Biochemist: The target is a DUF2508 domain-containing protein from Anaerobranca.

Target sequence: MKEILELSKQLQEAIKRRDQYELQANLVDKELFDAIYSKYLAEVEYINYIIKQAKALYDREDFHILRKKKNGRKIK

Starting antibody Fv, numbered sequentially along each chain: VH: EVQLQESGPSLVKPSQTLSLTCSVTGDSITRLLLSWIRKFPGNKLEYMGYIDFYGITEYHPSLKSRISITRDTSKNQYYLQLNSVTTEDTATYYCASNANRVWGAGTTVTVSS VL: DIVLTQSPATLSVTPGDSVSLSCRASQSIFNALHWYQQKSHESPRLLIKYASELESGIPSRFSGSGSGTDFTLSINSVETEDFGMYFCQQSLETLRTFGGGTKLEIK

Backbone model:
Amino acid sequence: MKEILELSKQLQEAIKRRDQYELQANLVDKELFDAIYSKYLAEVEYINYIIKQAKALYDREDFHILRKKKNGRKIK
Amino acid sequence: EVQLQESGPSLVKPSQTLSLTCSVTGDSITRLLLSWIRKFPGNKLEYMGYIDFYGITEYHPSLKSRISITRDTSKNQYYLQLNSVTTEDTATYYCASNANRVWGAGTTVTVSS
Amino acid sequence: DIVLTQSPATLSVTPGDSVSLSCRASQSIFNALHWYQQKSHESPRLLIKYASELESGIPSRFSGSGSGTDFTLSINSVETEDFGMYFCQQSLETLRTFGGGTKLEIK
């Protein structure tokens, strides 16, 4: 119960950070761009991680979470 | 300030490949994540897919077998290819960037024999 | 895939009415829900981000609420310029999806 609420808060903040890095990417100098992109990817991976944790908790409580995820990158 | 403009043919025959261009001014596309989105005649929007800052793509599952999103950083352009079109692909096609806050004006494509 | 279902499909109102538009997600999308407006012959415009945050430059008569699976866009005292299409969009995944839209039309 508290765990689900904490995961939800962390996820909401991570989603905002991911989008913020996407917005910042065309506003920063070349030297900072690689760092912004790395942070963007880290948030994508973190969001995927949190969704997995929330699903595990929801499945224990008979909740249903449908999601389609990749591990932050799509190579194909 | 980033600006986007779609271009391409307005009429394509069934079974052919639809090819569109999104031309970008105001910044280099190496710093953008670009989405292709379309609006059907019934006013439905469909998010088709995106290409990220390093050219990595993800496509909507319903289109994955026939869509390709590419770019040419030297021309500052993105491209959409949609293979084997049918009349159901008739739509207004948009490119969008900046977490879908910046949109092109759209280009209308009719698929008809 | 995350499916967003908007209702009603069409909403006919008189200017001055207050209205609510619904968007329901097939799974929890937390607060990753955004509302767009599209008027005739225009590109979509972001109104509300993260379920309830008003985008800069958008009139305060627009507001959003909800989290998880049920979301509402409210327009307090509709103005003639507000008629058009309204779409919800999820961004839980980088690969986004849109709802089917609600047409707001004059009476």

Structural biologist: All structures and binding changes here are predictions, not measurements.

Biochemist: The first trial pairs H:R101Y in heavy-chain CDR3 with L:Y50N in light-chain CDR2. What happens?

Structural biologist: The variant is a far poorer predicted binder. In the parent sequence, H:Arg101 rests against the target's Leu23, while L:Tyr50 lies against Lys16 and Asp19 and hydrogen-bonds to the latter. The variant cannot be placed reliably, and neither substitution can be blamed alone.

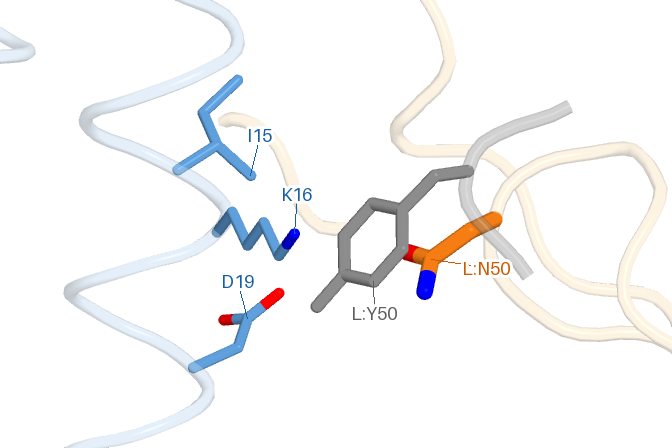
L:Y50N beside Ile15, Lys16 and Asp19, with the old side chain gray, the new one orange and target residues blue. In every panel, a dashed line is a polar contact in that particular model; the discussion ignores those that don't recur across predictions.

Biochemist: So unprefixed residues are the target's. What about H:E58D, in CDR-H2, with L:Y50L?

Structural biologist: That gives a poorer predicted binder. Neither acid at H:58 makes lasting contact. L:Leu50 reaches Ile15 and Lys16 but has no hydroxyl for Asp19, and L:Leu92 loses its backbone hydrogen bond to Arg18. Losing tyrosine is the likelier cause.

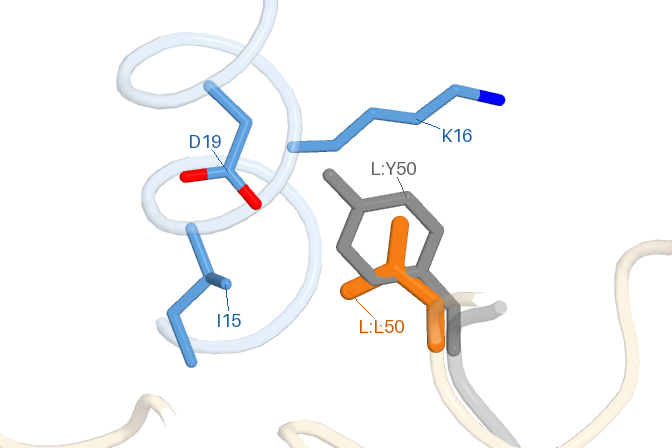
L:Y50L with Ile15, Lys16 and Asp19.

Biochemist: And L:N31T, in CDR-L1?

Structural biologist: Predicted binding is essentially unchanged. Threonine keeps asparagine's contact with Gln12 and adds a hydrogen bond, but L:Tyr50 packs less against Asp19, perhaps offsetting it.

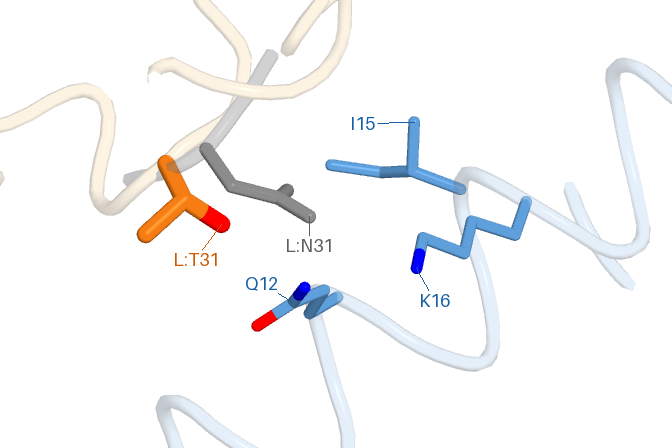
L:N31T with Gln12, Ile15 and Lys16.

Biochemist: How does H:Y54H, in CDR-H2, fare with L:Y50V?

Structural biologist: Together they make a poorer predicted binder. H:Tyr54 touches Phe33 and Tyr37 and hydrogen-bonds to Asp34; histidine keeps only Tyr37, and H:Asp52 loses its hydrogen bond to that residue. The short L:Val50 only grazes the target and misses Asp19. Either substitution could be responsible.

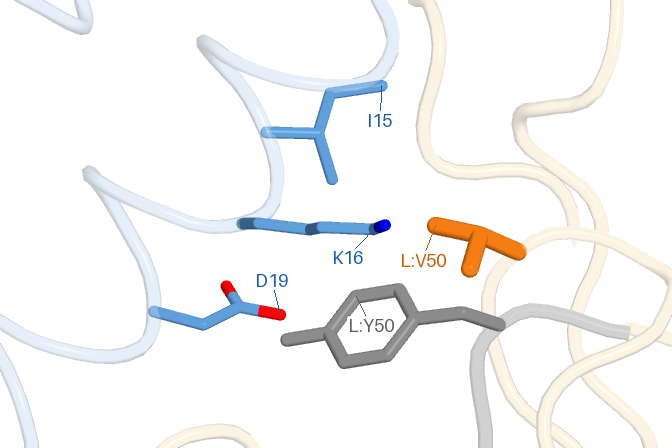
L:Y50V with Ile15, Lys16 and Asp19.

Biochemist: What does H:I56T, also in CDR-H2, do?

Structural biologist: It is neither a better nor a poorer predicted binder. Neither side chain consistently meets the target, which may explain the tolerance.

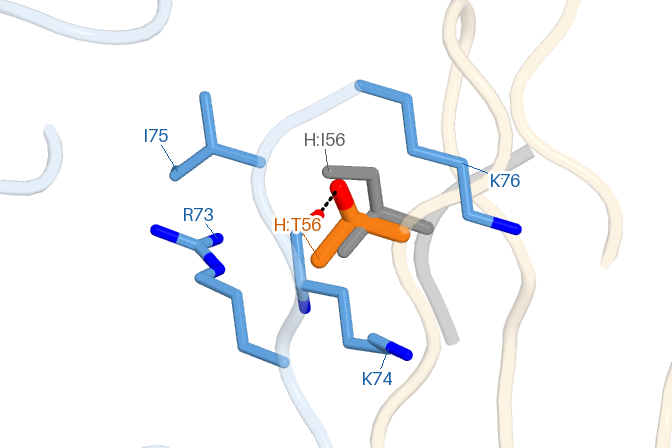
H:I56T with Arg73, Lys74, Ile75 and Lys76.

Biochemist: And H:L32T, in CDR-H1?

Structural biologist: The prediction stays level. Leucine's packing against Asn26 becomes a hydrogen bond from threonine. H:Asn98 gains contacts with Leu23 and Asn26 while H:Arg31 loses Asn26, so this looks like an even trade.

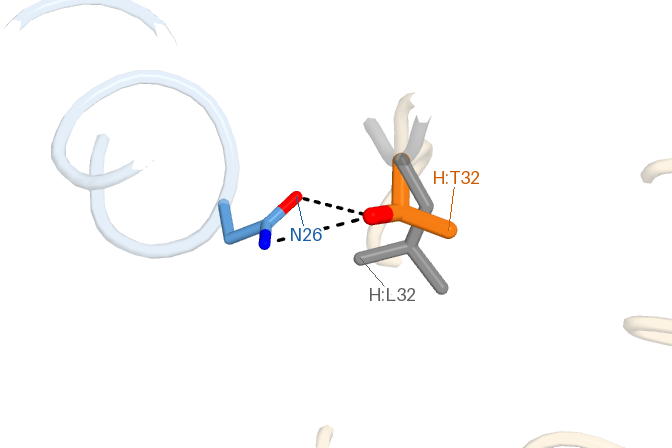
H:L32T with Asn26.

Biochemist: Next is H:I56L with L:A32L, in CDR-L1.

Structural biologist: This pair yields a poorer predicted binder. H:56 remains unengaged. L:Leu32 touches Ile15, as alanine does, but L:Ser91 and L:Leu92 lose their backbone hydrogen bonds to Arg18. The extra bulk may push CDR-L3 away, though the substitution is not tested alone.

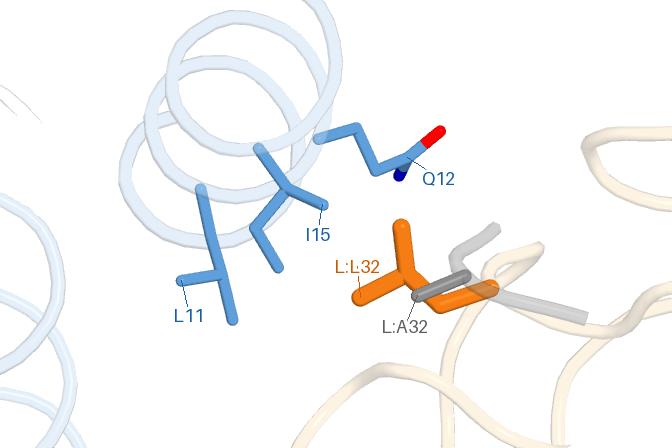
L:A32L with Leu11, Gln12 and Ile15.

Biochemist: What about L:T94M, in CDR-L3?

Structural biologist: It is a comparable predicted binder. Threonine skims Arg18, Tyr40 and Val44; the longer methionine settles against Arg18, apparently to little benefit.

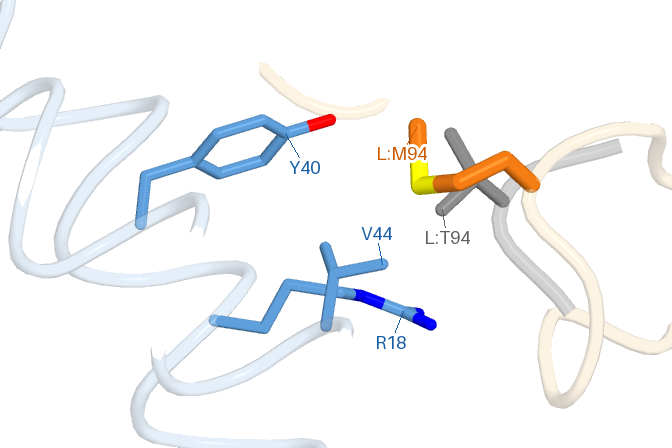
L:T94M with Arg18, Tyr40 and Val44.

Biochemist: And H:R31W, in CDR-H1?

Structural biologist: Tryptophan makes it a poorer predicted binder. Arginine touches Asn26 and hydrogen-bonds to the backbone of Val28, in a target loop. The indole covers Asn26, Lys30 and Phe33 but gives up that bond, which seems to matter more than added surface.

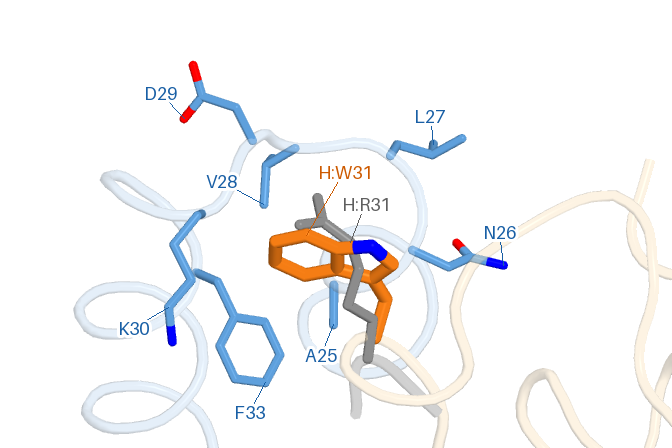
H:R31W with Asn26, Val28, Lys30 and Phe33.

Biochemist: What happens with L:Y50T alone?

Structural biologist: A far poorer predicted binder results, with no dependable placement on the target. Threonine has a hydroxyl, but probably lacks the reach to lie along Lys16 and bond to Asp19 as tyrosine does. That fits the earlier replacements here, all smaller than tyrosine.

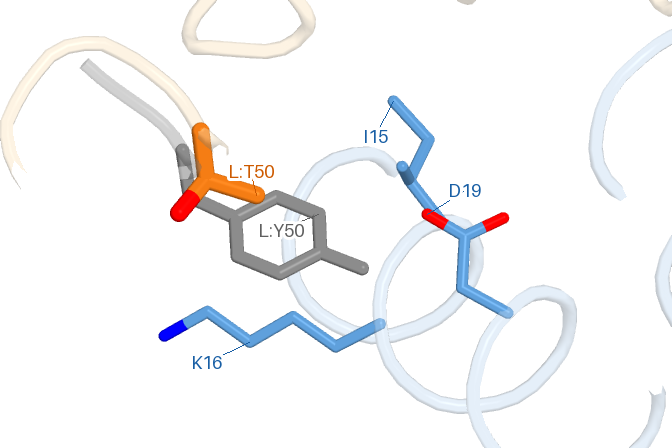
L:Y50T with Ile15, Lys16 and Asp19.

Biochemist: How about L:Q27W, in CDR-L1, with L:T94Y?

Structural biologist: The variant is an equivalent predicted binder. Glutamine brushes Ile65 and Leu66, whereas tryptophan lies against Lys55 and Leu66. L:Tyr94 meets Arg18 and hydrogen-bonds to Glu22. These added contacts do not explain the flat result. The parent sequence is still the starting one.

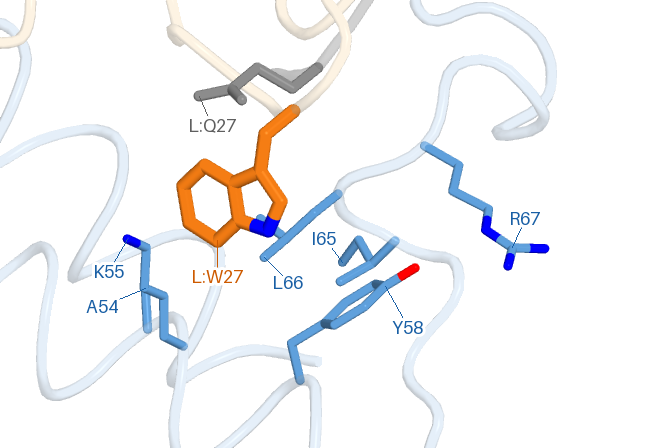
L:Q27W with Lys55, Ile65 and Leu66.

Biochemist: And L:F30W, in CDR-L1?

Structural biologist: That is a better predicted binder, and becomes the parent sequence. Phenylalanine sits against the helical residues Ser8 and Leu11. Tryptophan keeps both, reaches Ala54 and hydrogen-bonds to Ser8, while L:Asn31 gains a hydrogen bond to Gln12. A larger ring with an NH donor seems to suit this partly polar patch.

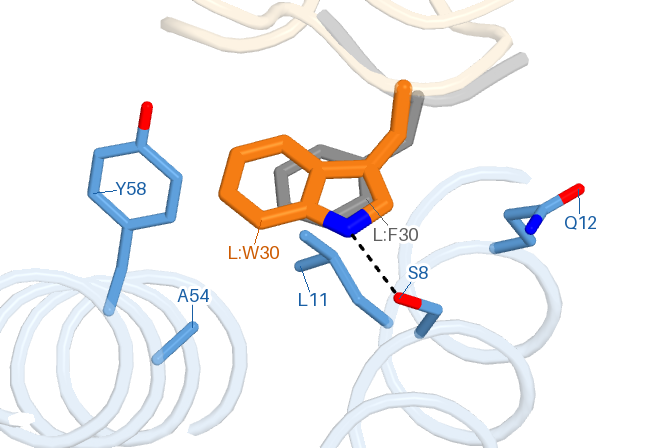
L:F30W with Ser8, Leu11, Gln12 and Ala54.

Biochemist: What does H:N98D, in CDR-H3, do to that parent sequence?

Structural biologist: It makes a poorer predicted binder. Asparagine lightly touches Glu22, Leu23 and Asn26. Aspartate leans on Leu23, displacing H:Arg101's contact, and the L:Asn31 bond to Gln12 and L:Tyr50 packing against Asp19 disappear. Negative charge near Glu22 may unsettle the interface.

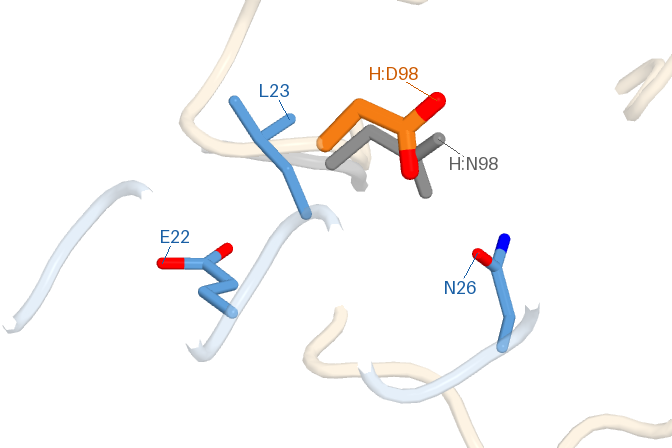
H:N98D with Glu22, Leu23 and Asn26.

Biochemist: And H:R31K?

Structural biologist: Predicted binding holds steady. Lysine preserves arginine's contacts in this parent sequence, Asn26 and Phe33, plus the bond to the Val28 backbone. Given the tryptophan result, a long, flexible, positive donor appears to be what counts.

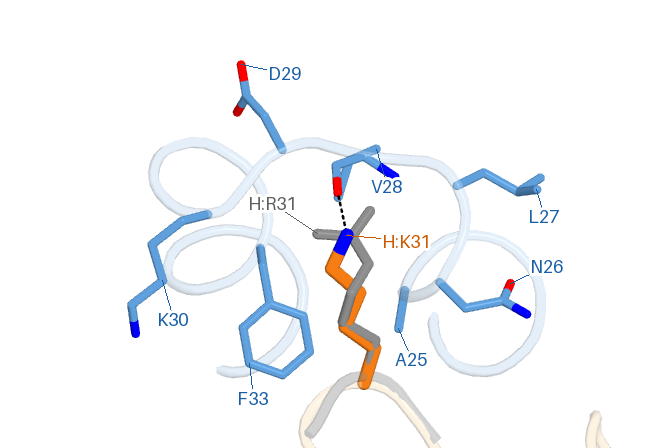
H:R31K with Asn26, Val28 and Phe33.

Biochemist: What about H:R31N with H:F53E, in CDR-H2?

Structural biologist: It is a much poorer predicted binder, and its position on the target is uncertain. H:Phe53 nestles among Glu22, Ala25, Phe33, Tyr37 and Tyr40, so glutamate would put charge into a largely aromatic site beside another acid. Asparagine may also be too short for Val28. Their effects cannot be separated.

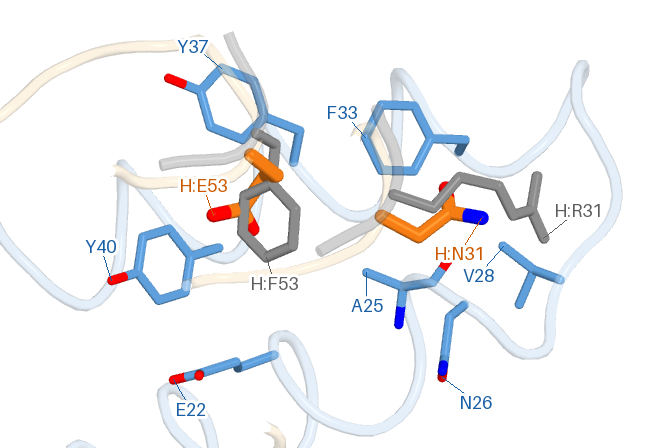
H:F53E and H:R31N laid onto the earlier design's pose, with Glu22, Val28, Phe33, Tyr37 and Tyr40.

Biochemist: And L:E93G, in CDR-L3?

Structural biologist: Glycine gives a better predicted binder and joins the parent sequence. Glutamate hardly touches Arg18, whereas glycine's backbone hydrogen-bonds to it. L:Thr94 also settles against Val44, although L:Arg96 loses its salt bridge to Glu22. Added flexibility may let the loop fit around Arg18.

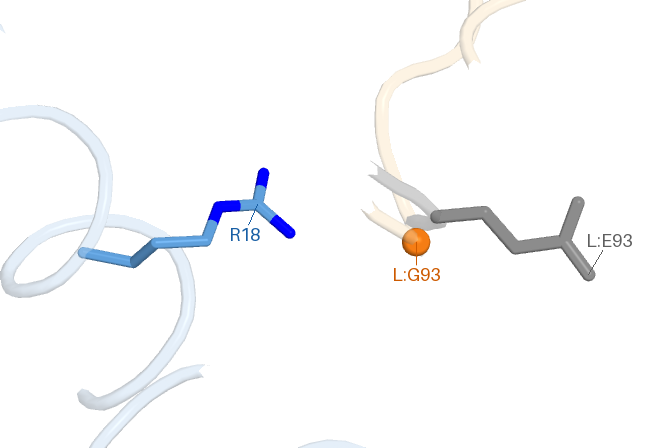
L:E93G with Arg18.

Biochemist: How does H:Y54K fare with H:A99I, in CDR-H3?

Structural biologist: The pair makes a better predicted binder and is kept. H:Lys54 gives up Phe33, retains Tyr37 and turns the hydrogen bond with Asp34 into a salt bridge. H:Ile99 keeps alanine's backbone bond to Glu22 and adds packing against Asp19, Glu22 and Leu23. Charge pairing and fuller packing could both help, but neither is isolated.

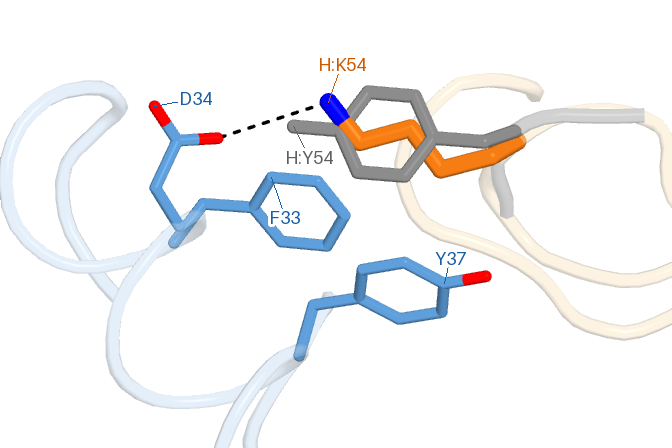
H:Y54K with Phe33, Asp34 and Tyr37.

Biochemist: Which design is best overall?

Structural biologist: The one carrying L:F30W, L:E93G, H:Y54K and H:A99I. It is a far better predicted binder than the start, with a confidently modelled interface.

Final sequence: VH: EVQLQESGPSLVKPSQTLSLTCSVTGDSITRLLLSWIRKFPGNKLEYMGYIDFKGITEYHPSLKSRISITRDTSKNQYYLQLNSVTTEDTATYYCASNINRVWGAGTTVTVSS VL: DIVLTQSPATLSVTPGDSVSLSCRASQSIWNALHWYQQKSHESPRLLIKYASELESGIPSRFSGSGSGTDFTLSINSVETEDFGMYFCQQSLGTLRTFGGGTKLEIK

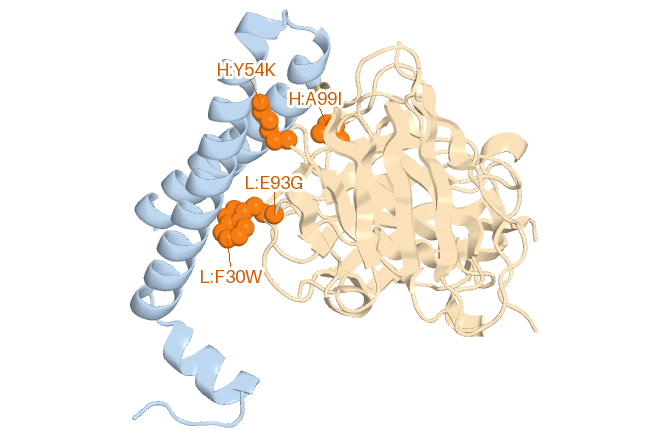
The final complex, target pale blue and binder pale orange, with side chains that differ from the start as orange spheres.

Biochemist: What does this target want from a binder?

Structural biologist: On the light chain, the predictions favor tyrosine at L:50 for Lys16 and Asp19, tryptophan at L:30 for Ser8 and Leu11, and glycine at L:93, with the CDR-L3 backbone bonding to Arg18. L:Glu53 pairs with Lys16 and L:Arg96 with Asp19, though neither is varied.

On the heavy chain, they favor arginine or lysine at H:31 for the Val28 backbone and, as a pair, lysine at H:54 for Asp34 with isoleucine at H:99 over Glu22 and Leu23. H:53 probably needs its aromatic ring.

They disfavor smaller residues at L:50, tryptophan at H:31, aspartate at H:98 and, less certainly, an acid at H:53 or bulk at L:32. Larger side chains at L:27 and L:94 add contacts without predicted benefit.